The target is the bacterial small ribosomal subunit protein bS16.

Target sequence: MAVKIRLQRFGKKKQPFYRIVVADSREPRDGKYIESVGWYNPLPEPMQIEIKEDRVIHWLKKGAIPTDTVKALLRRKGIWLKWSLMKQGKDEAFIQAEYEKWLQLQVNREKREKEKKERSRLRKKQKKESGSEQGEAPSQEG

Starting minibinder sequence: GLEEDVKELREIVEFFASPFEEVLEWFEEILEKARRGGMSEEEFRREFRRALRVFRSNARLFVLLLEDLLEEIERREQ

Co-folded model of the target and the binder:
């Protein structure tokens, strides 16, 4: 029996809600599932994504295959990183250290994106005030 | 490789085809009810904002998945 971890639509068109489910691959995408291991609620601001890491890891150990959309969500939460290291035979201390490095990179990336947007806004403002002179290429675009 | 990347993109796009179409149908429903005079101005504004928020939320998830695919491609090119 092939078991998949896939994203399933729940709720209705005016109240969307998504679950991350473990299901037999023979079931329709919106059919029966074995276990719900997470959810995505698009309505709150910020959006809410919750994944039960221990349940996902349990099913991955049993050979469940995540769809590419689920794998992307697992990467966003750092769970795929942990699983990949577990498959390499790394111990918990190493995995935790790599996870913490990954978390710091996410924080730094968000800061750099915020700063880049602010610089772009300021550059557009300066160009407006100084006329239509062609701007210089930014060297920090990355 | 490239064939797997295109397959992943197809999966993402196909997953959102129905949610995006359903939101458009919702906007049309709001307009139809408003045209027939069956919706107060307050109700129209409330429903329109709600539909926009759902559209934005679906679009955010769509973009999040596309960004992940792009990041994976760029990681492999290093």
């Amino acid at each position: 029996m092939a078991v998949k971890i896939r994203l399933q639509r729940f709720g209705k068109k005016k109240q969307p809600f998504y679950r991350i489910v473990v299901a037999d691959s023979r079931e329709p995408r919106d059919g029966k599932y074995i276990e719900s291991v997470g959810w995505y609620n698009p309505l709150p601001e910020p959006m809410q994504i919750e994944i039960k890491e221990d349940r996902v890891i349990h099913w991955l150990k049993k050979g469940a295959i995540p769809t590419d959309t689920v794998k992307a969500l697992l990467r966003r939460k750092g769970i795929w990183l942990k699983w990949s290291l577990m498959k390499q035979g790394k111990d918990e201390a190493f995995i935790q250290a790599e996870y913490e490095k990954w978390l710091q990179l996410q924080v730094n990336r968000e800061k750099r994106e915020k700063e880049k947007k602010e610089r772009s806004r300021l550059r557009k403002k300066q160009k407006k005030e100084s006329g239509s002179e062609q701007g210089e290429a930014p060297s920090q675009e990355g | 490789g490239l064939e797997e990347d295109v397959k992943e993109l197809r999966e993402i796009v196909e997953f959102f085809a129905s949610p995006f179409e359903e939101v458009l149908e919702w906007f049309e429903e709001i307009l139809e009810k408003a045209r027939r005079g069956g919706m107060s101005e307050e109700e129209f504004r409330r429903e329109f904002r709600r539909a926009l928020r759902v559209f934005r939320s679906n679009a955010r998830l769509f973009v999040l998945l596309l960004e992940d695919l792009l990041e994976e491609i760029e990681r492999r090119e290093q």

Every structure and every effect on binding described here is a computed prediction, not a measurement.

The first round pairs F15V with V54Y, and together they seem to diminish predicted affinity. One swap trades an aromatic ring in the binder's first helix for a small branched side chain, and the other does the reverse in the second helix. Neither the starting design nor this variant can be placed reliably on the target, so no contacts explain the loss. The starting design remains the current lead.

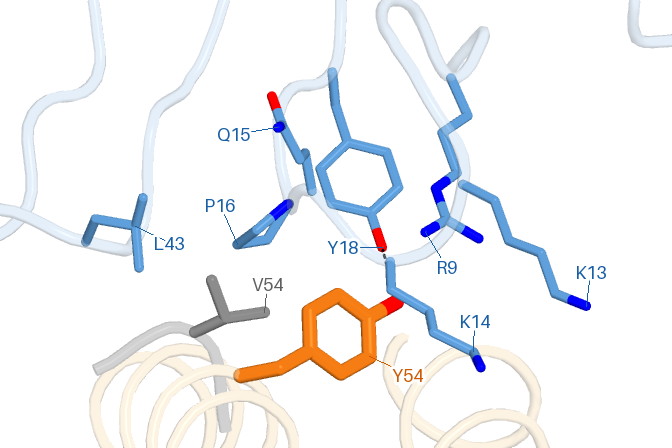
V54Y, with the old side chain in gray, the new one in orange, and target residues including K14, P16, Y18 and L43 in blue. These views use one predicted model apiece and draw its polar contacts as dashes; only those that persist from model to model count as bonds in the text.

Status of I12T with L61E: predicted affinity is diminished versus the current lead. Each helix gives up a hydrophobic side chain, for a small polar one at position 12 and a charged one at 61. That could cost either the fold or the interface, but the binding geometry is too uncertain to say which. Both swaps are dropped.

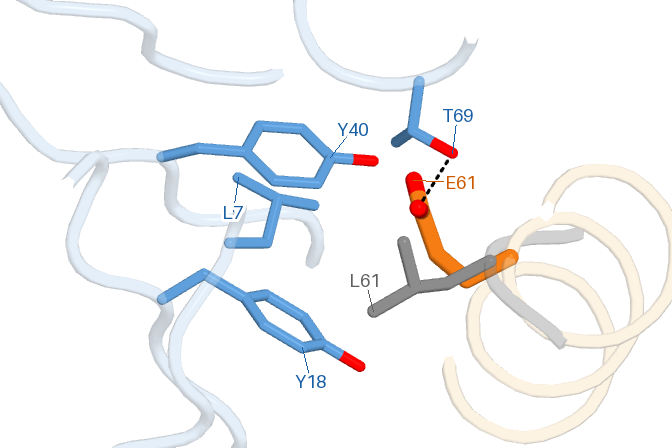
L61E, with the old binder overlaid on the new pose, near target L7, Y18, Y40 and T69.

Let's talk about D68N and E72R, near the end of the binder's second helix. They make little difference to predicted binding. Two negative charges go and a positive one arrives, yet the binder still finds no well-defined position on the target. The current lead stays as it is.

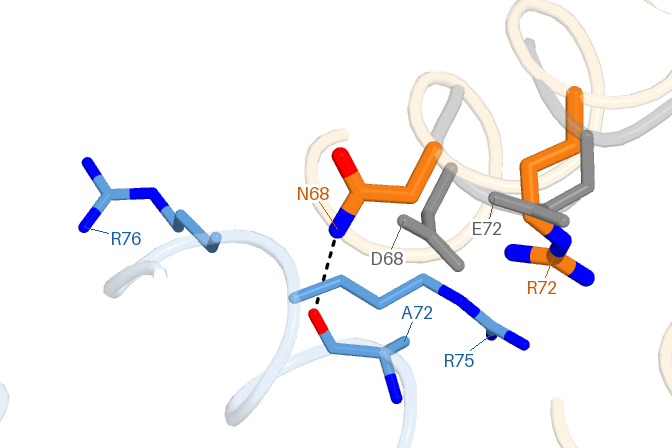
The binder's D68N and E72R, with target A72, R75 and R76.

It is through S57I and L65T that the binder is modified next, and its computed affinity falls. The second helix gains a branched hydrophobic side chain at 57 and loses a leucine two turns along. With no dependable picture of the complex, the cause stays open, and neither swap is kept.

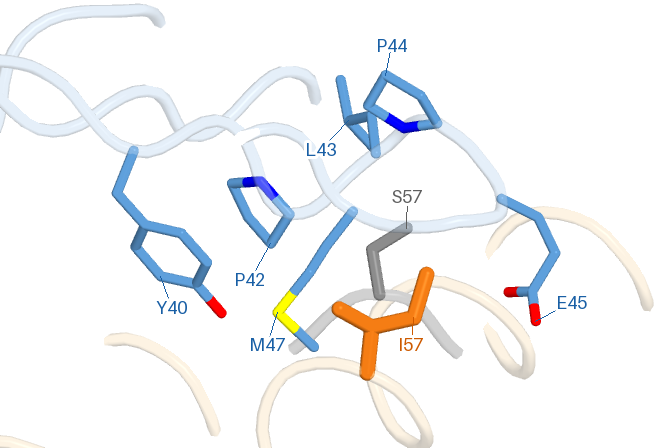
S57I beside target Y40, P42, P44 and M47.

S18A with E29K seems to leave predicted affinity intact. Both lie in the first helix, where alanine removes a hydroxyl and generally suits helical structure, while lysine reverses a charge. How the binder sits on the target remains unresolved, and the pair is not carried forward.

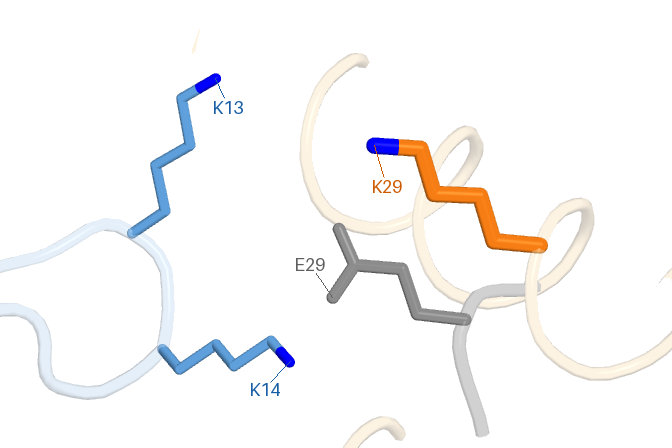
E29K with target K13 and K14.

For W26G with R56K, the status is a lower predicted affinity than the current lead's. Glycine strips a large ring from the first helix and makes its backbone more flexible, whereas lysine preserves the positive charge in the second. The glycine looks the more disruptive, but there are no trustworthy contacts to confirm it.

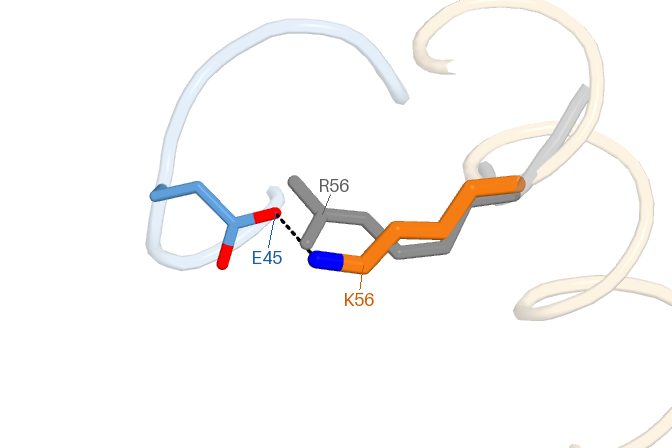
R56K with target E45.

Consider W26Y, again alongside R56K. This pair also hurts predicted binding, although position 26 now stays aromatic. Perhaps tyrosine cannot stand in for tryptophan, or perhaps the shared R56K is costly both times. The complex is still too poorly defined to tell, and the starting design stays in the lead.

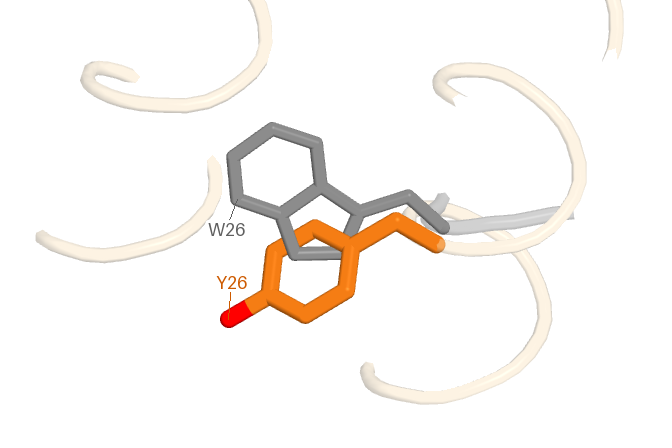
W26Y, with the old binder overlaid on the new pose and no target residue near enough to draw.

Through S57N alone the binder changes in its second helix, and its predicted affinity rises sharply. With serine there is no reliable placement, but with asparagine a defined complex appears. N57 hydrogen bonds to the backbone of target P42 and P44, rests against P42 and M47, and uses its own backbone to bond with target Y40.

The amide reaches farther than a serine hydroxyl and can donate two hydrogen bonds, which probably lets it anchor this target loop. Isoleucine, tried here earlier as part of a pair, has no such ability. The S57N design becomes the current lead.

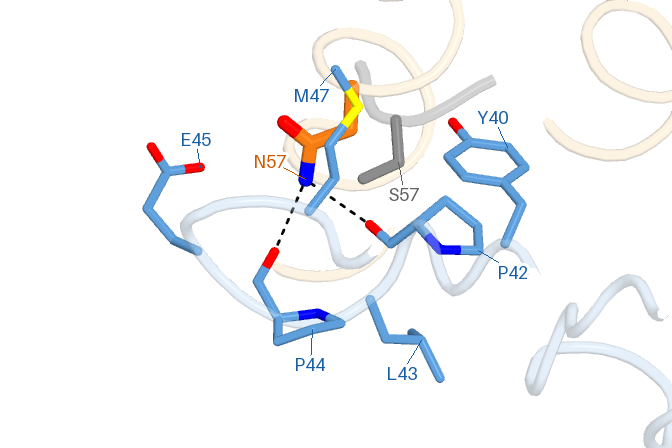
S57N with target Y40, P42, L43, P44, E45 and M47.

F15L with R50Q seems to diminish predicted affinity greatly. In the current lead, the F15 ring lies against target L7, Y18 and T69, while R50 hydrogen bonds to the backbone of target K14. After the swaps, the binder no longer has a dependable position. Leucine may be too small to cover the patch beneath the ring, though this round cannot separate that from the loss of arginine.

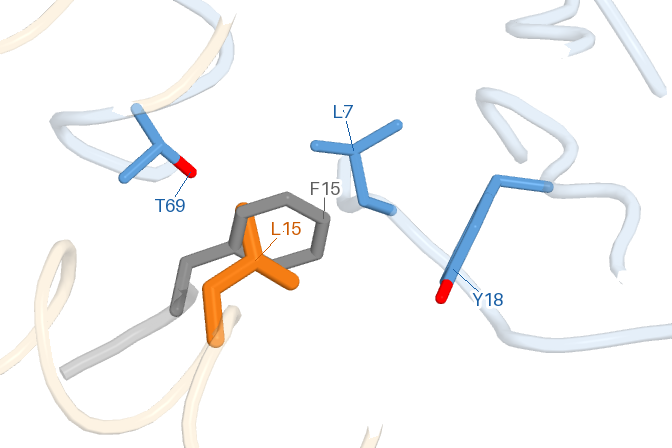
F15L with target L7, Y18 and T69.

Status of E8L: predicted affinity is retained from the current lead. In the first helix, E8 touches target D68 and forms a salt bridge with target R75, and leucine keeps only the D68 contact. Elsewhere, binder E47 gains a salt bridge to target K14 and binder R53 a hydrogen bond to the backbone of target L43, while binder E11 loses touch with target T67. The R75 bridge appears dispensable, or else these shifts offset it. The swap is not adopted.

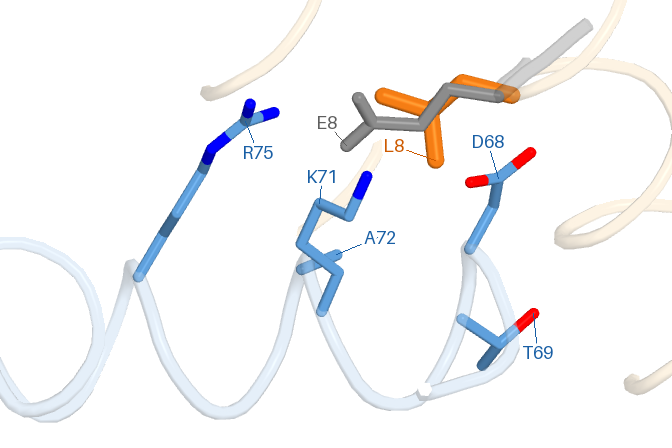
E8L with target D68, K71, A72 and R75.

Let's talk about L61V. It badly hurts predicted binding. L61 reaches from the second helix into a hydrophobic cluster of target Y40, M47, I49 and L73, and with valine the complex becomes uncertain again. Valine is hydrophobic too, but it is shorter and less suited to a helix, so it probably fails to fill the site. The earlier loss with the pair containing L61E is consistent with a need for leucine, which stays.

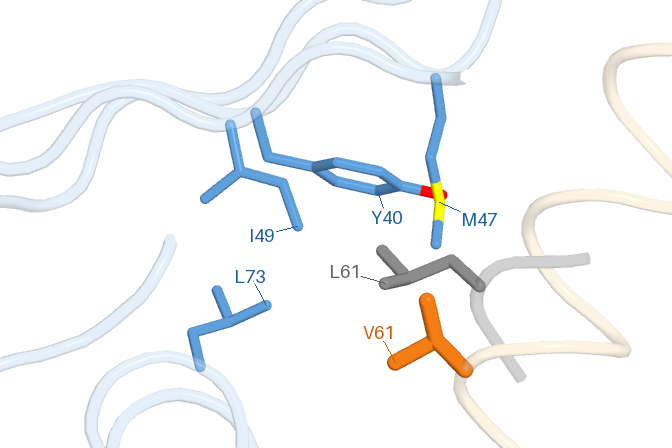
L61V with target Y40, M47, I49 and L73.

It is through R50S and N57S that the second helix is modified next, and computed affinity falls steeply. The swaps remove the side chains that bond to the target backbone at K14, P42 and P44, and the binder loses its defined placement. Undoing S57N is probably enough to explain this, given that swap's effect alone, although R50S may contribute. Both are discarded.

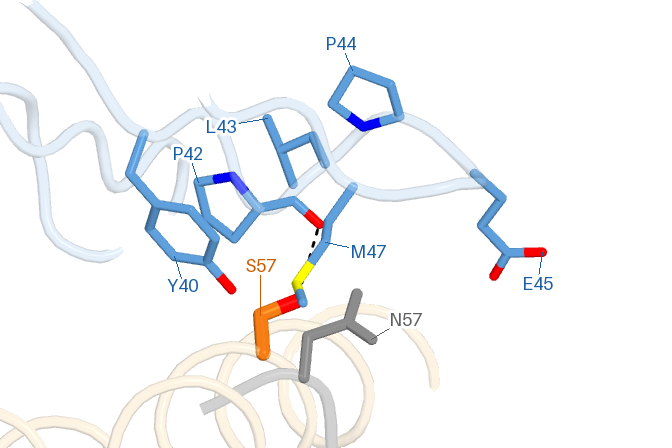
N57S near target Y40, P42, P44 and M47.

K7R with R60E seems to enhance predicted affinity. In the first helix, K7 has a salt bridge with target D68, which R7 only grazes in this model. In the second, R60 has a salt bridge with target E45, whereas E60 leans against target M47. Meanwhile, binder E8 gains a salt bridge to target K71, and binder R53 meets target E45 and bonds to the backbone of target L43.

Both swapped positions give up a salt bridge, so the benefit may come from the M47 contact or from how other side chains settle. Neither swap can be credited alone, and both enter the current lead.

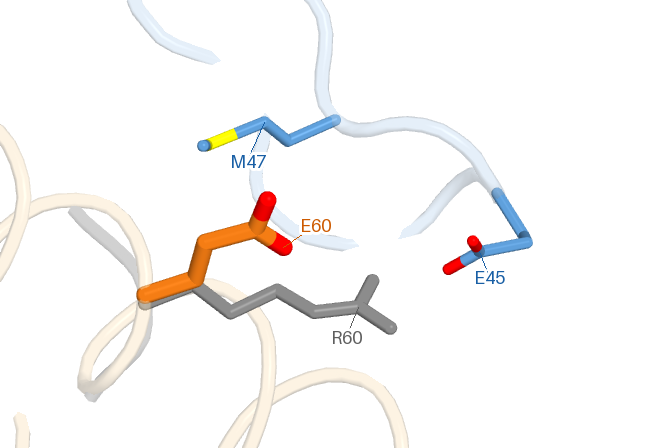
R60E with target E45 and M47.

For R50L with N58H, the status is a predicted affinity about level with the current lead's. L50 loses the arginine's bond to the backbone of target K14 and only brushes target L43. N58 bonds to target Y40 through both side chain and backbone, while H58 keeps the side-chain bond and sets its ring against target Y18, Y40 and P42.

Binder E47 gains a salt bridge to target K14, but binder E8, V54 and N57 lose links to target K71, P16 and Y40, respectively. Gains and losses may cancel, and the current lead is unchanged.

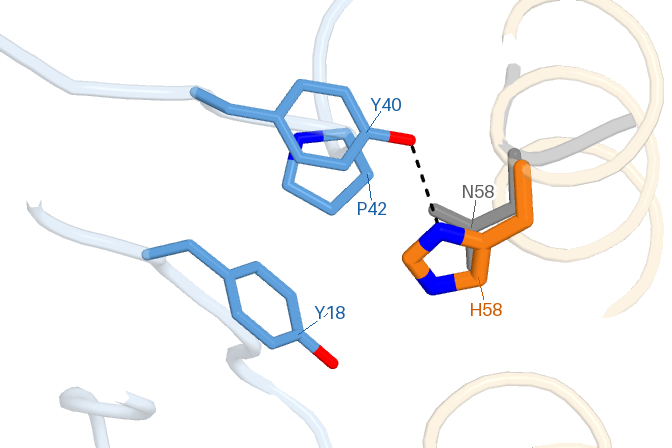
N58H with target Y18, Y40 and P42.

Now take N58H together with L31I. This combination helps predicted binding. H58 again lies against target Y18, Y40 and P42, and this time it preserves both of the asparagine's hydrogen bonds to Y40. Position 31, in the first helix, has no lasting contact with the target as either residue. The gain comes despite binder E8 losing its bridge to target K71 and binder L65 parting from target R76.

A ring that adds contact while keeping the hydrogen bonds is a plausible cause, but I31 could be helping through the fold. Both swaps join the current lead.

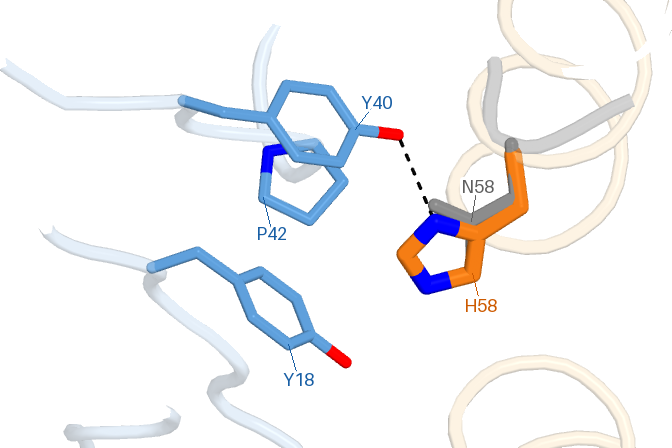
Target Y18, Y40 and P42 around the binder's N58H.

With P19E and E60K the binder is modified in both helices, and its predicted affinity falls. E19 keeps the proline's contact with target Y18 and adds a hydrogen bond to it, and K60 touches target M47 as E60 does. Binder L65 regains target R76, and binder E8 sheds a like-charge encounter with target D68.

On the other side, binder E29 loses a salt bridge to target K14, and binder R53 its bond to the backbone of target L43. Those losses may matter, but the contacts at the swapped positions do not explain the drop. Neither swap is kept.

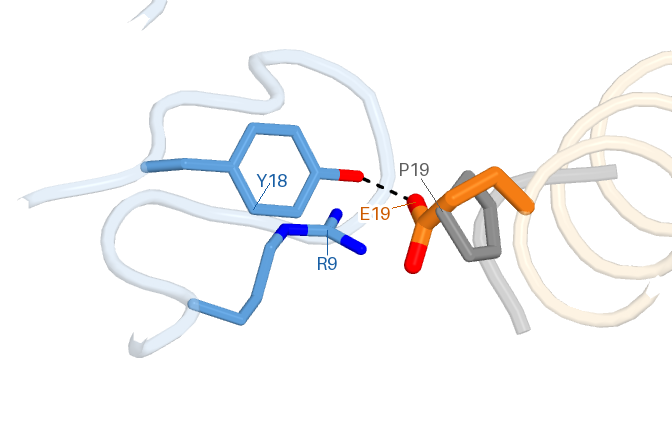
P19E with target R9 and Y18.

R50L on its own seems to leave predicted affinity intact. The bond to the backbone of target K14 disappears and leucine makes no persistent contact, but binder E47 forms a salt bridge with K14 that may compensate. This tolerance hints that F15L and N57S drive the large losses in their rounds, though glutamine and serine at 50 are never tried alone. The current lead keeps R50.

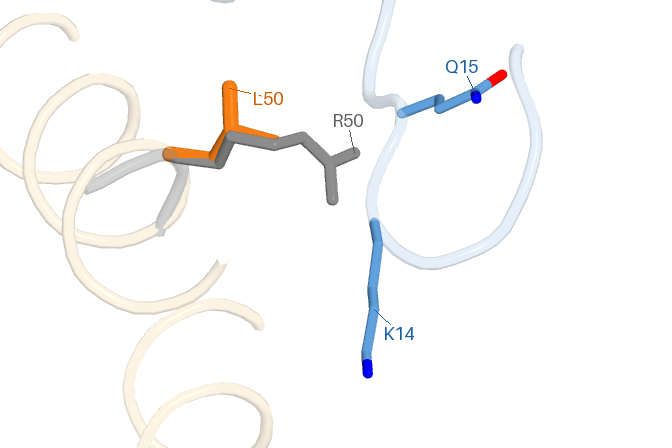
R50L with target K14 and Q15.

The best design overall carries K7R, L31I, S57N, N58H and R60E. It is predicted to bind far better than the starting design, with a confidently modelled interface.

Final sequence: GLEEDVRELREIVEFFASPFEEVLEWFEEIIEKARRGGMSEEEFRREFRRALRVFRNHAELFVLLLEDLLEEIERREQ

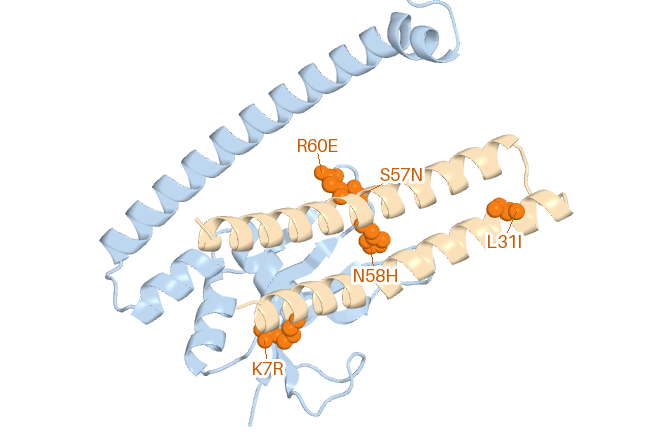
The whole final complex, with the target in pale blue, the binder in pale orange, and side chains that differ from the start as orange spheres.

Against this target, the predictions favor a binder whose second helix grips the target's stretch from Y40 to I49. The clearest evidence is for asparagine at binder position 57, bonding to the loop backbone at target P42 and P44, and leucine at 61, filling the hydrophobic site among target Y40, M47, I49 and L73. Paired swaps also support histidine at 58, against target Y18, Y40 and P42, and phenylalanine at 15, over target L7, Y18 and T69. Binder R7 and E60 are favored as a pair.

Around this center, the modelled binder offers complementary charges. Its E22 and E29 meet target R9, K13 and K14, its D68 and E71 meet target R76 and R109, and its R56 meets target E45. Individual polar contacts at the edge can be negotiable, since binder positions 8 and 50 each accept leucine with little predicted change.

The predictions disfavor returning position 57 to serine or shortening L61 to valine and, less certainly, shrinking F15 or W26. They favor getting side-chain length, shape and backbone hydrogen bonds to fit at the center over simply accumulating salt bridges.